How can a nanobody hold on to a surface that mixes oily side chains with polar groups and exposed backbone? Covering the oily parts frees water, but burying a polar group is costly unless it finds a partner. The target posing this problem is a phage tail protein from Enterobacteriaceae.

Target sequence: MANLTFSNNIKLSDFTLSSKSPQYSNQSWTGALIQRSTGVQWYTFNFTLNFNQRDRQEVLAFIAEYSQGKLFTIPLGHLSTYKGKQTGAVSVKNDVKRGVYKFTTASAQQLEVGTMIQFGNHKKIYQIVANTGTEVSIFPALQANIQANETVFYNGLVIEARLDVDNDFQMPVTNLVAITFKCTEVVR

Starting nanobody: DVQLVESGGGLVQPGGSLRLSCAYSGSIFYAFNVDWYRQAPGKERELVAGIGTGEFGDADSTNYADSVKGRFTISRDSAKNTVYLQMNSLKPEDTAVYYCNALVWRDDRRYYYWGQGTQVTVSS

Backbone model:
């Protein structure tokens, strides 16, 4: 699994993060639209590489290596900067199995609803939907088992992803180049 | 392994200034965040200021405890792997051991590291 970096000659910008959560929808026998959550969620994101045409080979190498579905990991940067009240480490109190939507923290904490978090043993990004101070509910449900003393990261988040198959990688002839990449979080 | 080394502490009169440095070294892929904490005798360690690494041309993000806003400034020199805490208008209640704490990415894992601390004493 590759941790993605670029040299200082390649500038990354326009990092956008989108949550995808498909819903079941049906039309009732009265014609009303009924929607239900599937319980499945993942992120998609875009980023733009900005570079001088003379530095294009690094970008071409990236495209060649990753355009066929190779996984990479990239920091979320400022999108994952925590500005809330919690300070210090947060850890899991008990083992929790995949598919469970809440966990207990080893000690009281102040993580806010809406905070993105990750566990130390896998790279799925979860969002806090409720918190009692020791019991945290997340969406989506856990996609891997977590163990007692597992660290809960609420800052320094990363995203594991691959390039979408429908990217169109055009290299213009201009001196300053901007290429946007579409990416999807890995779901396991 | 990763090491954090604080420096710049010392004795200063009220109203004076100090600049603390936190230099980090070792096998680091990426440093997400570097925070300054302080601990006065008999008290719990408290957050003073933090700086999150700006990525991809973005500015670094900073935050401060209310007790130090307007007096302390945190900054980063990424070329030197060093975070600074400029402390102005120092008061006796700022007396403490100051620690840096970093959240780093190494070996495909995230770790918190602490420095050994540097003493700041504000007294006449």
């Amino acid at each position: 699994m590759a941790n993605l970096t670029f040299s200082n000659n390649i500038k990354l910008s326009d990092f956008t993060l989108s949550s995808k959560s498909p819903q079941y929808s049906n039309q009732s026998w009265t014609g009303a639209l009924i929607q239900r959550s599937t319980g499945v969620q993942w992120y998609t994101f875009n980023f733009t590489l900005n570079f001088n045409q003379r530095d294009r080979q690094e970008v071409l190498a990236f495209i060649a290596e990753y355009s066929q579905g190779k996984l990479f990991t990239i920091p979320l940067g400022h999108l994952s900067t925590y500005k809330g009240k919690q300070t210090g480490a947060v850890s899991v109190k008990n083992d929790v199995k995949r598919g469970v939507y809440k966990f207990t923290t080893a000690s009281a904490q102040q993580l806010e609803v809406g905070t993105m978090i990750q566990f130390g043993n896998h790279k799925k990004i979860y969002q806090i939907v409720a918190n009692t101070g020791t019991e945290v509910s997340i969406f989506p449900a856990l996609q891997a088992n977590i163990q007692a003393n597992e660290t809960v990261f609420y800052n320094g988040l990363v995203i594991e992803a691959r390039l979408d198959v429908d990217n169109d990688f055009q290299m213009p002839v201009t001196n300053l180049v901007a290429i946007t990449f579409k990416c999807t979080e890995v779901v396991r | 392994d990763v090491q954090l080394v604080e420096s710049g502490g010392g004795l200063v009169q009220p109203g004076g200034s100090l600049r603390l440095s936190c230099a980090y070294s070792g096998s680091i892929f990426y440093a997400f965040n570097v925070d300054w904490y302080r601990q006065a005798p008999g008290k719990e360690r408290e957050l003073v200021a933090g700086i999150g690494t700006g990525e991809f041309g973005d500015a670094d993000s900073t935050n401060y405890a209310d007790s130090v806003k307007g007096r302390f400034t945190i900054s980063r020199d990424s070329a030197k792997n060093t975070v600074y805490l400029q402390m102005n208008s120092l008061k006796p209640e700022d007396t403490a051991v100051y620690y840096c704490n970093a959240l780093v990415w190494r070996d495909d894992r995230r770790y918190y590291y602490w420095g050994q601390g540097t003493q700041v004493t504000v007294s006449s």

All structures and binding outcomes here come from computer prediction, not measurement. Residues are numbered sequentially along each chain, without an antibody numbering scheme. Each variant changes the binder and is compared with the parent sequence, the best design up to that point.

## Variant 1

Problem: Would the binder bind better or worse after Asn33Gln and Phe56Ile?

Solution: Far worse, by prediction, with no reliable pose. In the parent, Phe56 in CDR2 rests against target Leu12, Phe15 and Ile74, while Asn33 in CDR1 only grazes target Asn155. Isoleucine may fit that hydrophobic patch poorly, but the longer Gln33 could also be responsible.

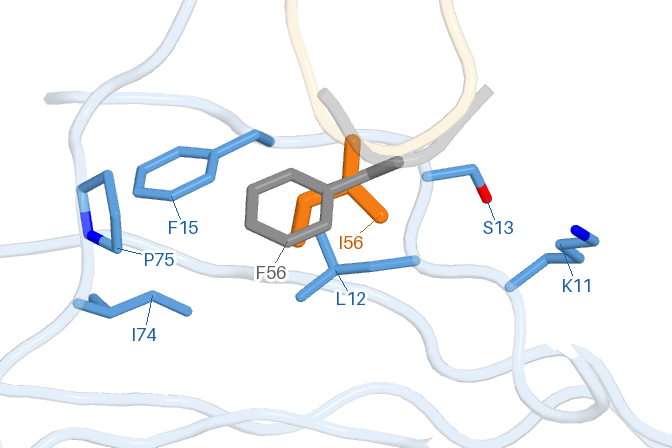
Phe56Ile near target Leu12, Phe15 and Ile74, with the old side chain gray, the new one orange and target residues blue. These views use one predicted model apiece and draw its polar contacts as dashes; some don't hold up in repeat predictions, and the text doesn't count them.

## Variant 2

Problem: Do Glu55Gln and Asp108Gly make the binder–target association less stable?

Solution: Yes, predicted association becomes much less stable, leaving the pose uncertain. Glu55 in CDR2 lies against target Gly77, and Asp108 in CDR3 forms a salt bridge with target Lys123. Glycine cannot form that bridge and may loosen the loop, though its effect is not separated from glutamine's.

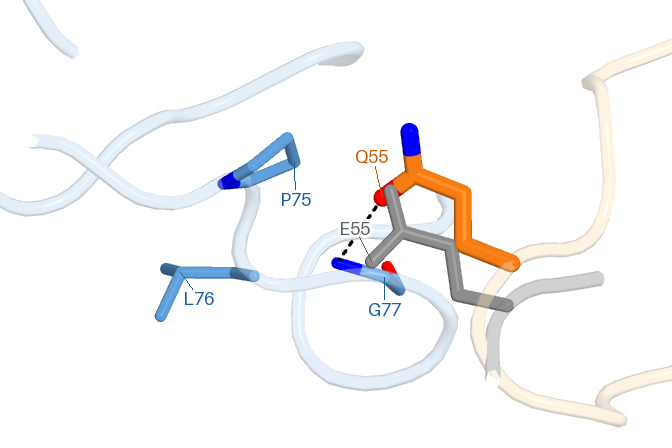
Glu55Gln beside target Pro75, Leu76 and Gly77.

## Variant 3

Problem: State whether Asp58Val with Tyr112Leu is favourable or unfavourable for binding.

Solution: Strongly unfavourable in the prediction, which finds no dependable pose. Asp58 in CDR2 hydrogen-bonds to target His78, and Tyr112 in CDR3 leans on target Phe153. Valine's side chain cannot hydrogen-bond and leucine has no ring, so either loss could matter.

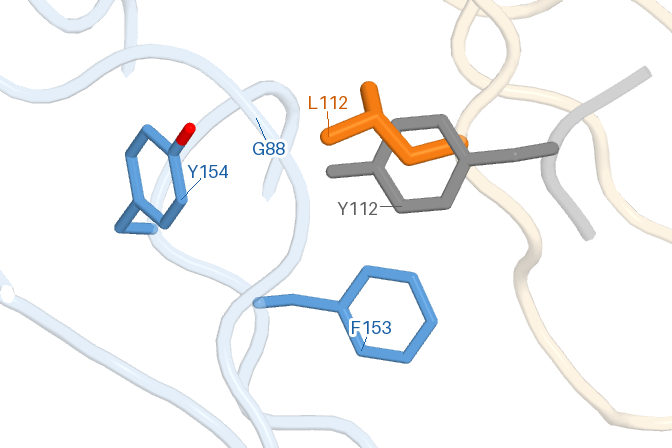
Tyr112Leu with target Gly88, Phe153 and Tyr154.

## Variant 4

Problem: If Glu55Leu and Asp58Glu were made, would you call the result a stronger or weaker binder?

Solution: Stronger, as predicted. Leu55 keeps the contact with target Gly77 and adds Phe15 and Pro75, nonpolar neighbours that plausibly suit it better than a carboxylate. Glu58 still touches target His78 but loses aspartate's hydrogen bond, and the backbone of binder Ala59 now bonds to that histidine. Both substitutions enter the parent sequence.

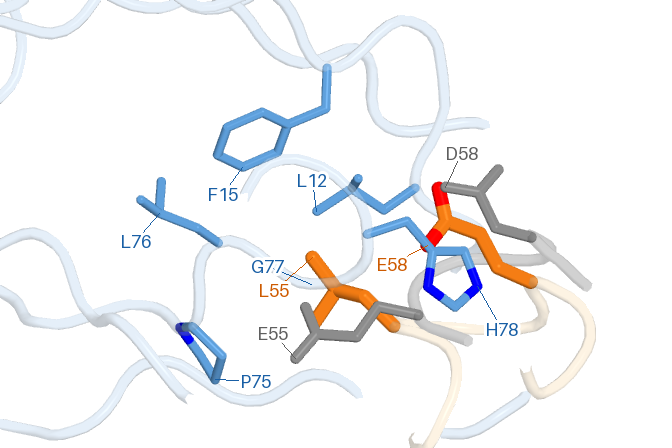
Glu55Leu and Asp58Glu among target Phe15, Pro75, Gly77 and His78.

## Variant 5

Problem: Would the binder bind better or worse after Glu58Tyr and Arg110Pro?

Solution: Much worse, apparently, and the model cannot place it reliably. Arg110 in CDR3 hydrogen-bonds to target Gln118 and the Gly156 backbone while lying against Phe153. Proline can donate neither bond and constrains the backbone. Tyrosine may also be too bulky for Glu58's place beside target His78.

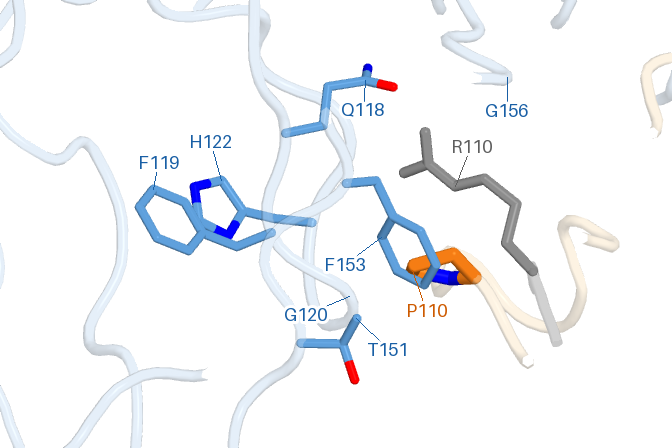
Arg110Pro near target Gln118, Phe153 and Gly156.

## Variant 6

Problem: Do Phe32Gly and Gly52Thr make the association less stable?

Solution: Yes, far less stable in the model, with no settled pose. Phe32 in CDR1 covers target Pro75, Gly156 and Val158, which glycine would probably leave exposed. Gly52 in CDR2 just brushes target His78, and a threonine there might crowd the loop.

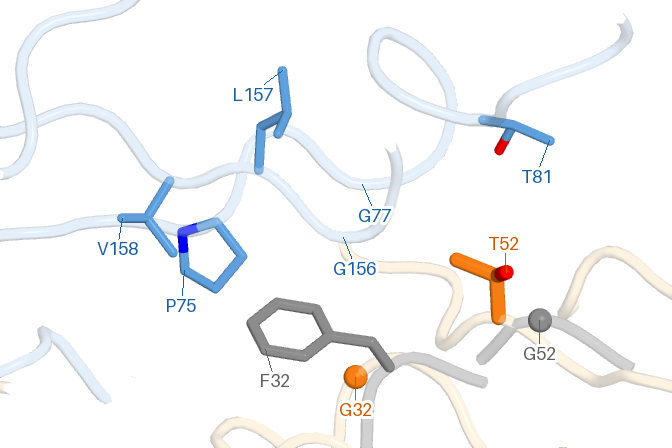
Phe32Gly and Gly52Thr with target Pro75, Gly77, Gly156 and Val158.

## Variant 7

Problem: State whether Phe29Ser with Arg110Gly is favourable or unfavourable for binding.

Solution: Predicted to be very unfavourable, without a trustworthy pose. Phe29 in CDR1 lies across target Asn3 and Thr5, and serine offers much less surface. Glycine also removes the side chain that reaches target Gln118 and Gly156, so two separate parts of the interface probably suffer.

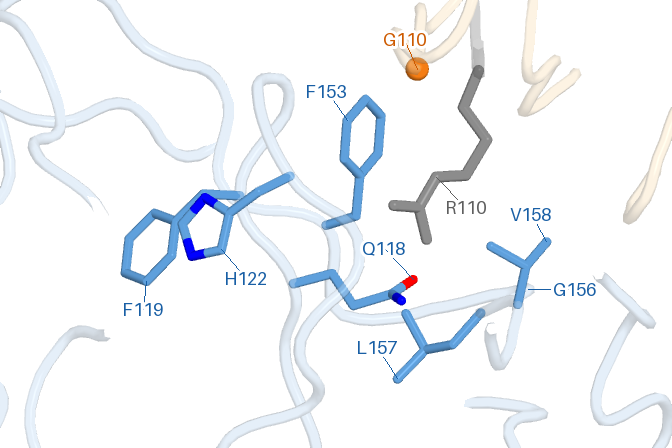
Arg110Gly facing target Gln118, Phe153 and Gly156.

## Variant 8

Problem: If Leu55Met and Phe56Thr were made, would you call the result a stronger or weaker binder?

Solution: Neither; predicted binding is comparable to before. Met55 keeps target Pro75 and trades Phe15 and Gly77 for Leu12. Thr56 gives up the ring's contacts with target Leu12 and Ile74 but makes a backbone-to-backbone hydrogen bond with Leu12. These exchanges may balance, so a ring at 56 is not always needed. The parent sequence stays.

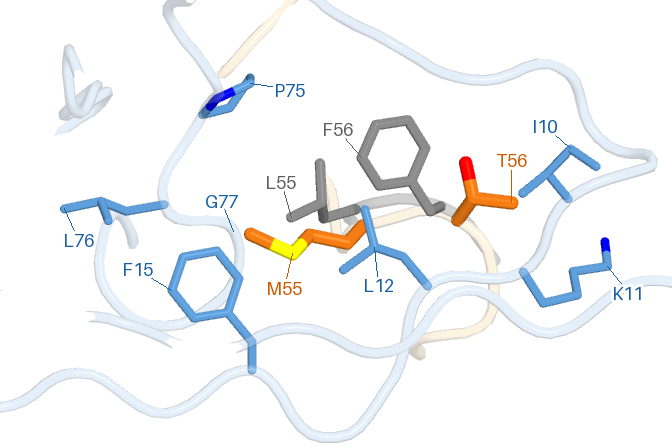
Leu55Met and Phe56Thr beside target Leu12, Phe15 and Pro75.

## Variant 9

Problem: Would the binder bind better or worse after Glu58Gly and Tyr111Arg?

Solution: Worse, according to the model. Gly58 loses glutamate's contact with target His78, while position 111 in CDR3 makes no lasting contact as either residue. Binder Leu55 gains target Leu12 and binder Arg110 gains Val158, apparently without compensating. The loss at His78 is the likelier cause, although Arg111 could act indirectly.

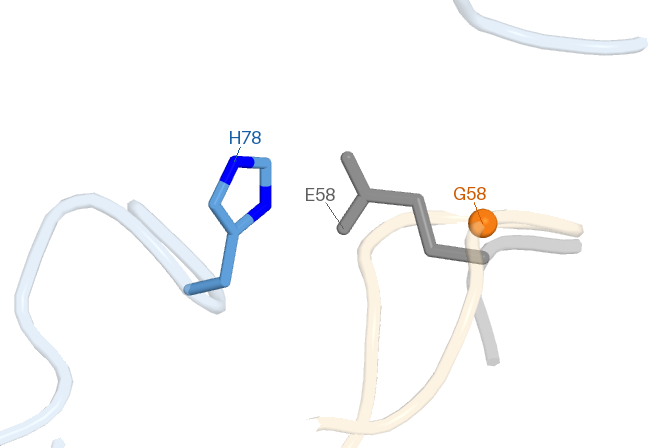
Glu58Gly next to target His78.

## Variant 10

Problem: Do Phe32Arg and Phe56Glu make the association less stable?

Solution: Yes, computed stability drops sharply and no clear pose emerges. The parent's Phe32 meets target Pro75, Gly156 and Val158, and its Phe56 meets Leu12 and Ile74. Both patches are largely nonpolar, so burying a charge on either is probably costly.

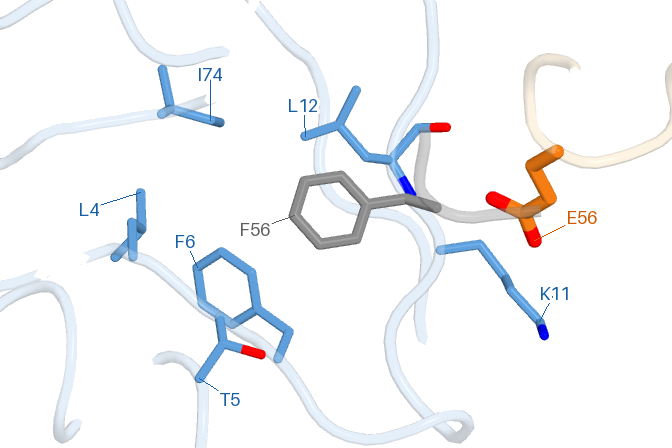
Phe56Glu near target Lys11, Leu12 and Ile74.

## Variant 11

Problem: State whether Arg110Thr with Tyr112Phe is favourable or unfavourable for binding.

Solution: Markedly unfavourable as modelled, with the pose unresolved. Phenylalanine retains a ring that could meet target Phe153, so suspicion falls more on threonine. It is polar, but probably too short to make arginine's bonds to target Gln118 and Gly156.

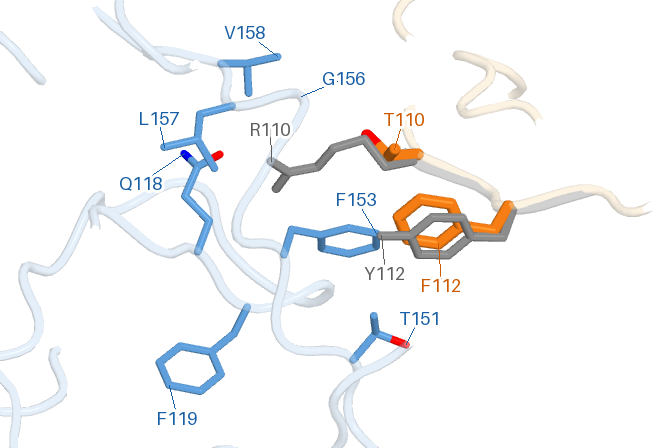
Arg110Thr and Tyr112Phe with target Gln118, Phe153 and Gly156.

## Variant 12

Problem: If Phe29His and Arg110Thr were made, would you call the result a stronger or weaker binder?

Solution: Much weaker, by prediction, again lacking a reliable pose. Histidine puts a smaller, more polar ring where Phe29 meets target Asn3 and Thr5. Threonine at 110 now features in two large setbacks with different partners, which implicates it without clearing His29.

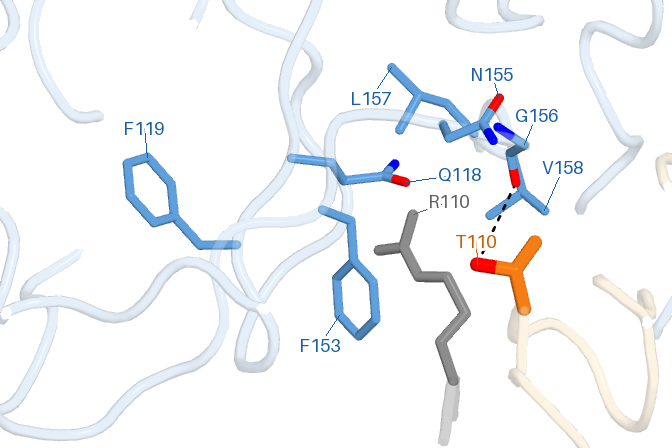
Arg110Thr opposite target Gln118, Phe153 and Gly156.

## Variant 13

Problem: Would the binder bind better or worse after Phe56Tyr and Asp107Gly?

Solution: Better, the model suggests. Tyr56 keeps target Leu12, exchanges Ile74 for Phe15, Pro75 and Gly77, and hydrogen-bonds to the Pro75 backbone. In CDR3, Asp107 has no steady contact, whereas the Gly107 backbone bonds to target Asn3. Binder Trp105 and Arg110 also gain target Ile74 and Val158, respectively. Either new hydrogen bond may help, and both substitutions are carried forward.

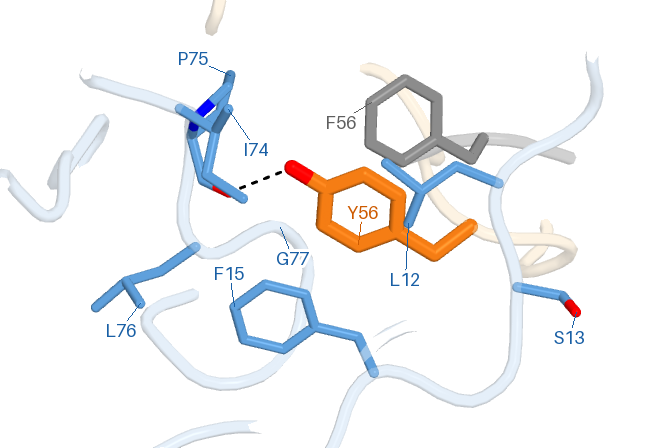
Phe56Tyr among target Leu12, Phe15, Pro75 and Gly77.

## Variant 14

Problem: Do Ala31Leu and Arg110Gln make the association less stable?

Solution: No, predicted association becomes more stable. Gln110 loses target Val158 but keeps the Phe153 contact and the hydrogen bonds to Gln118 and Gly156, suggesting that reach and bonding matter more here than charge. Position 31 in CDR1 has no steady contact before or after.

Elsewhere, binder Tyr30, Ser61 and Trp105 gain hydrogen bonds to the target's Leu4 backbone, Lys83 and Asn3, respectively. Binder Leu55 loses target Gly77, and Trp105 loses Thr73 and Ile74. Neither substitution can be credited alone, and both join the parent sequence.

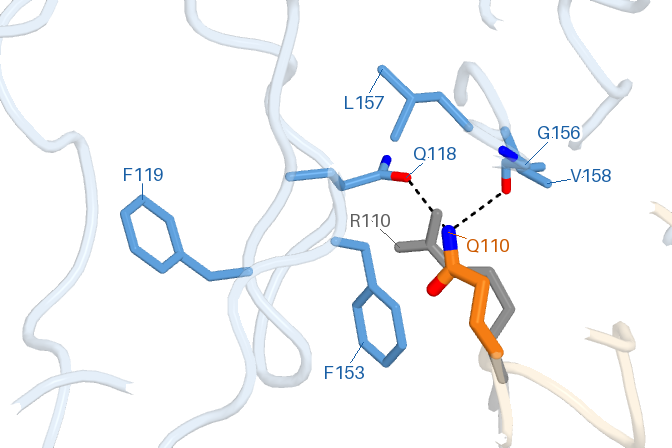
Arg110Gln against target Gln118, Phe153 and Gly156.

## Variant 15

Problem: State whether Phe32Glu with Glu58Leu is favourable or unfavourable for binding.

Solution: Highly unfavourable in the prediction, with no convincing pose. Glutamate brings a charge to the spot where Phe32 covers target Pro75, Gly156 and Val158, while leucine removes the acid beside target His78. Both plausibly mismatch their surroundings.

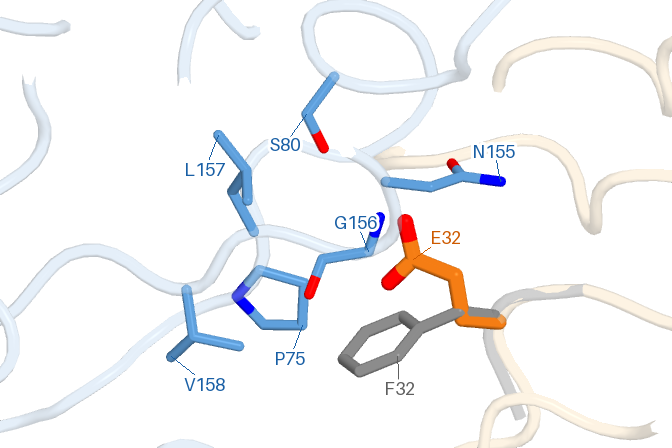
Phe32Glu near target Pro75, Gly156 and Val158.

## What the target wants

The best design overall is variant 14, carrying Ala31Leu, Glu55Leu, Phe56Tyr, Asp58Glu, Asp107Gly and Arg110Gln. It is predicted to bind far better than the starting nanobody, with a confidently modelled interface.

Final nanobody: DVQLVESGGGLVQPGGSLRLSCAYSGSIFYLFNVDWYRQAPGKERELVAGIGTGLYGEADSTNYADSVKGRFTISRDSAKNTVYLQMNSLKPEDTAVYYCNALVWRGDRQYYYWGQGTQVTVSS

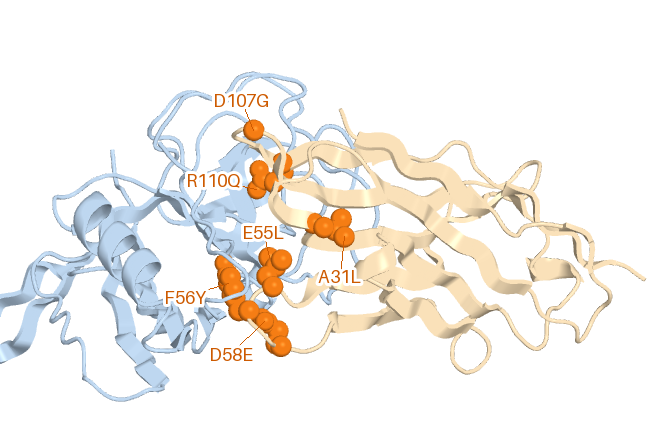
The whole final complex, with the target pale blue, the binder pale orange and side chains that differ from the start as orange spheres.

The predictions favour hydrophobic cover around target Pro75, supplied by binder Tyr30, Phe32, Leu55 and Tyr56, with the last also bonding to the backbone. They favour an acid at binder position 58 beside target His78, and a long hydrogen-bond donor at 110 that reaches target Gln118 and Gly156. Binder Phe29, Trp105 and Gly107 meet the target around Asn3, while Leu103 and Tyr112 lie against Phe153. Framework residues Tyr37, Leu47 and Ser61 add contacts with target Gly88, Thr87 and Lys83.

The predictions argue against glycine or a charge at binder position 32, against replacing the acid at 58, and against proline, glycine or threonine at 110. Because every variant pairs two substitutions, these preferences remain inferences.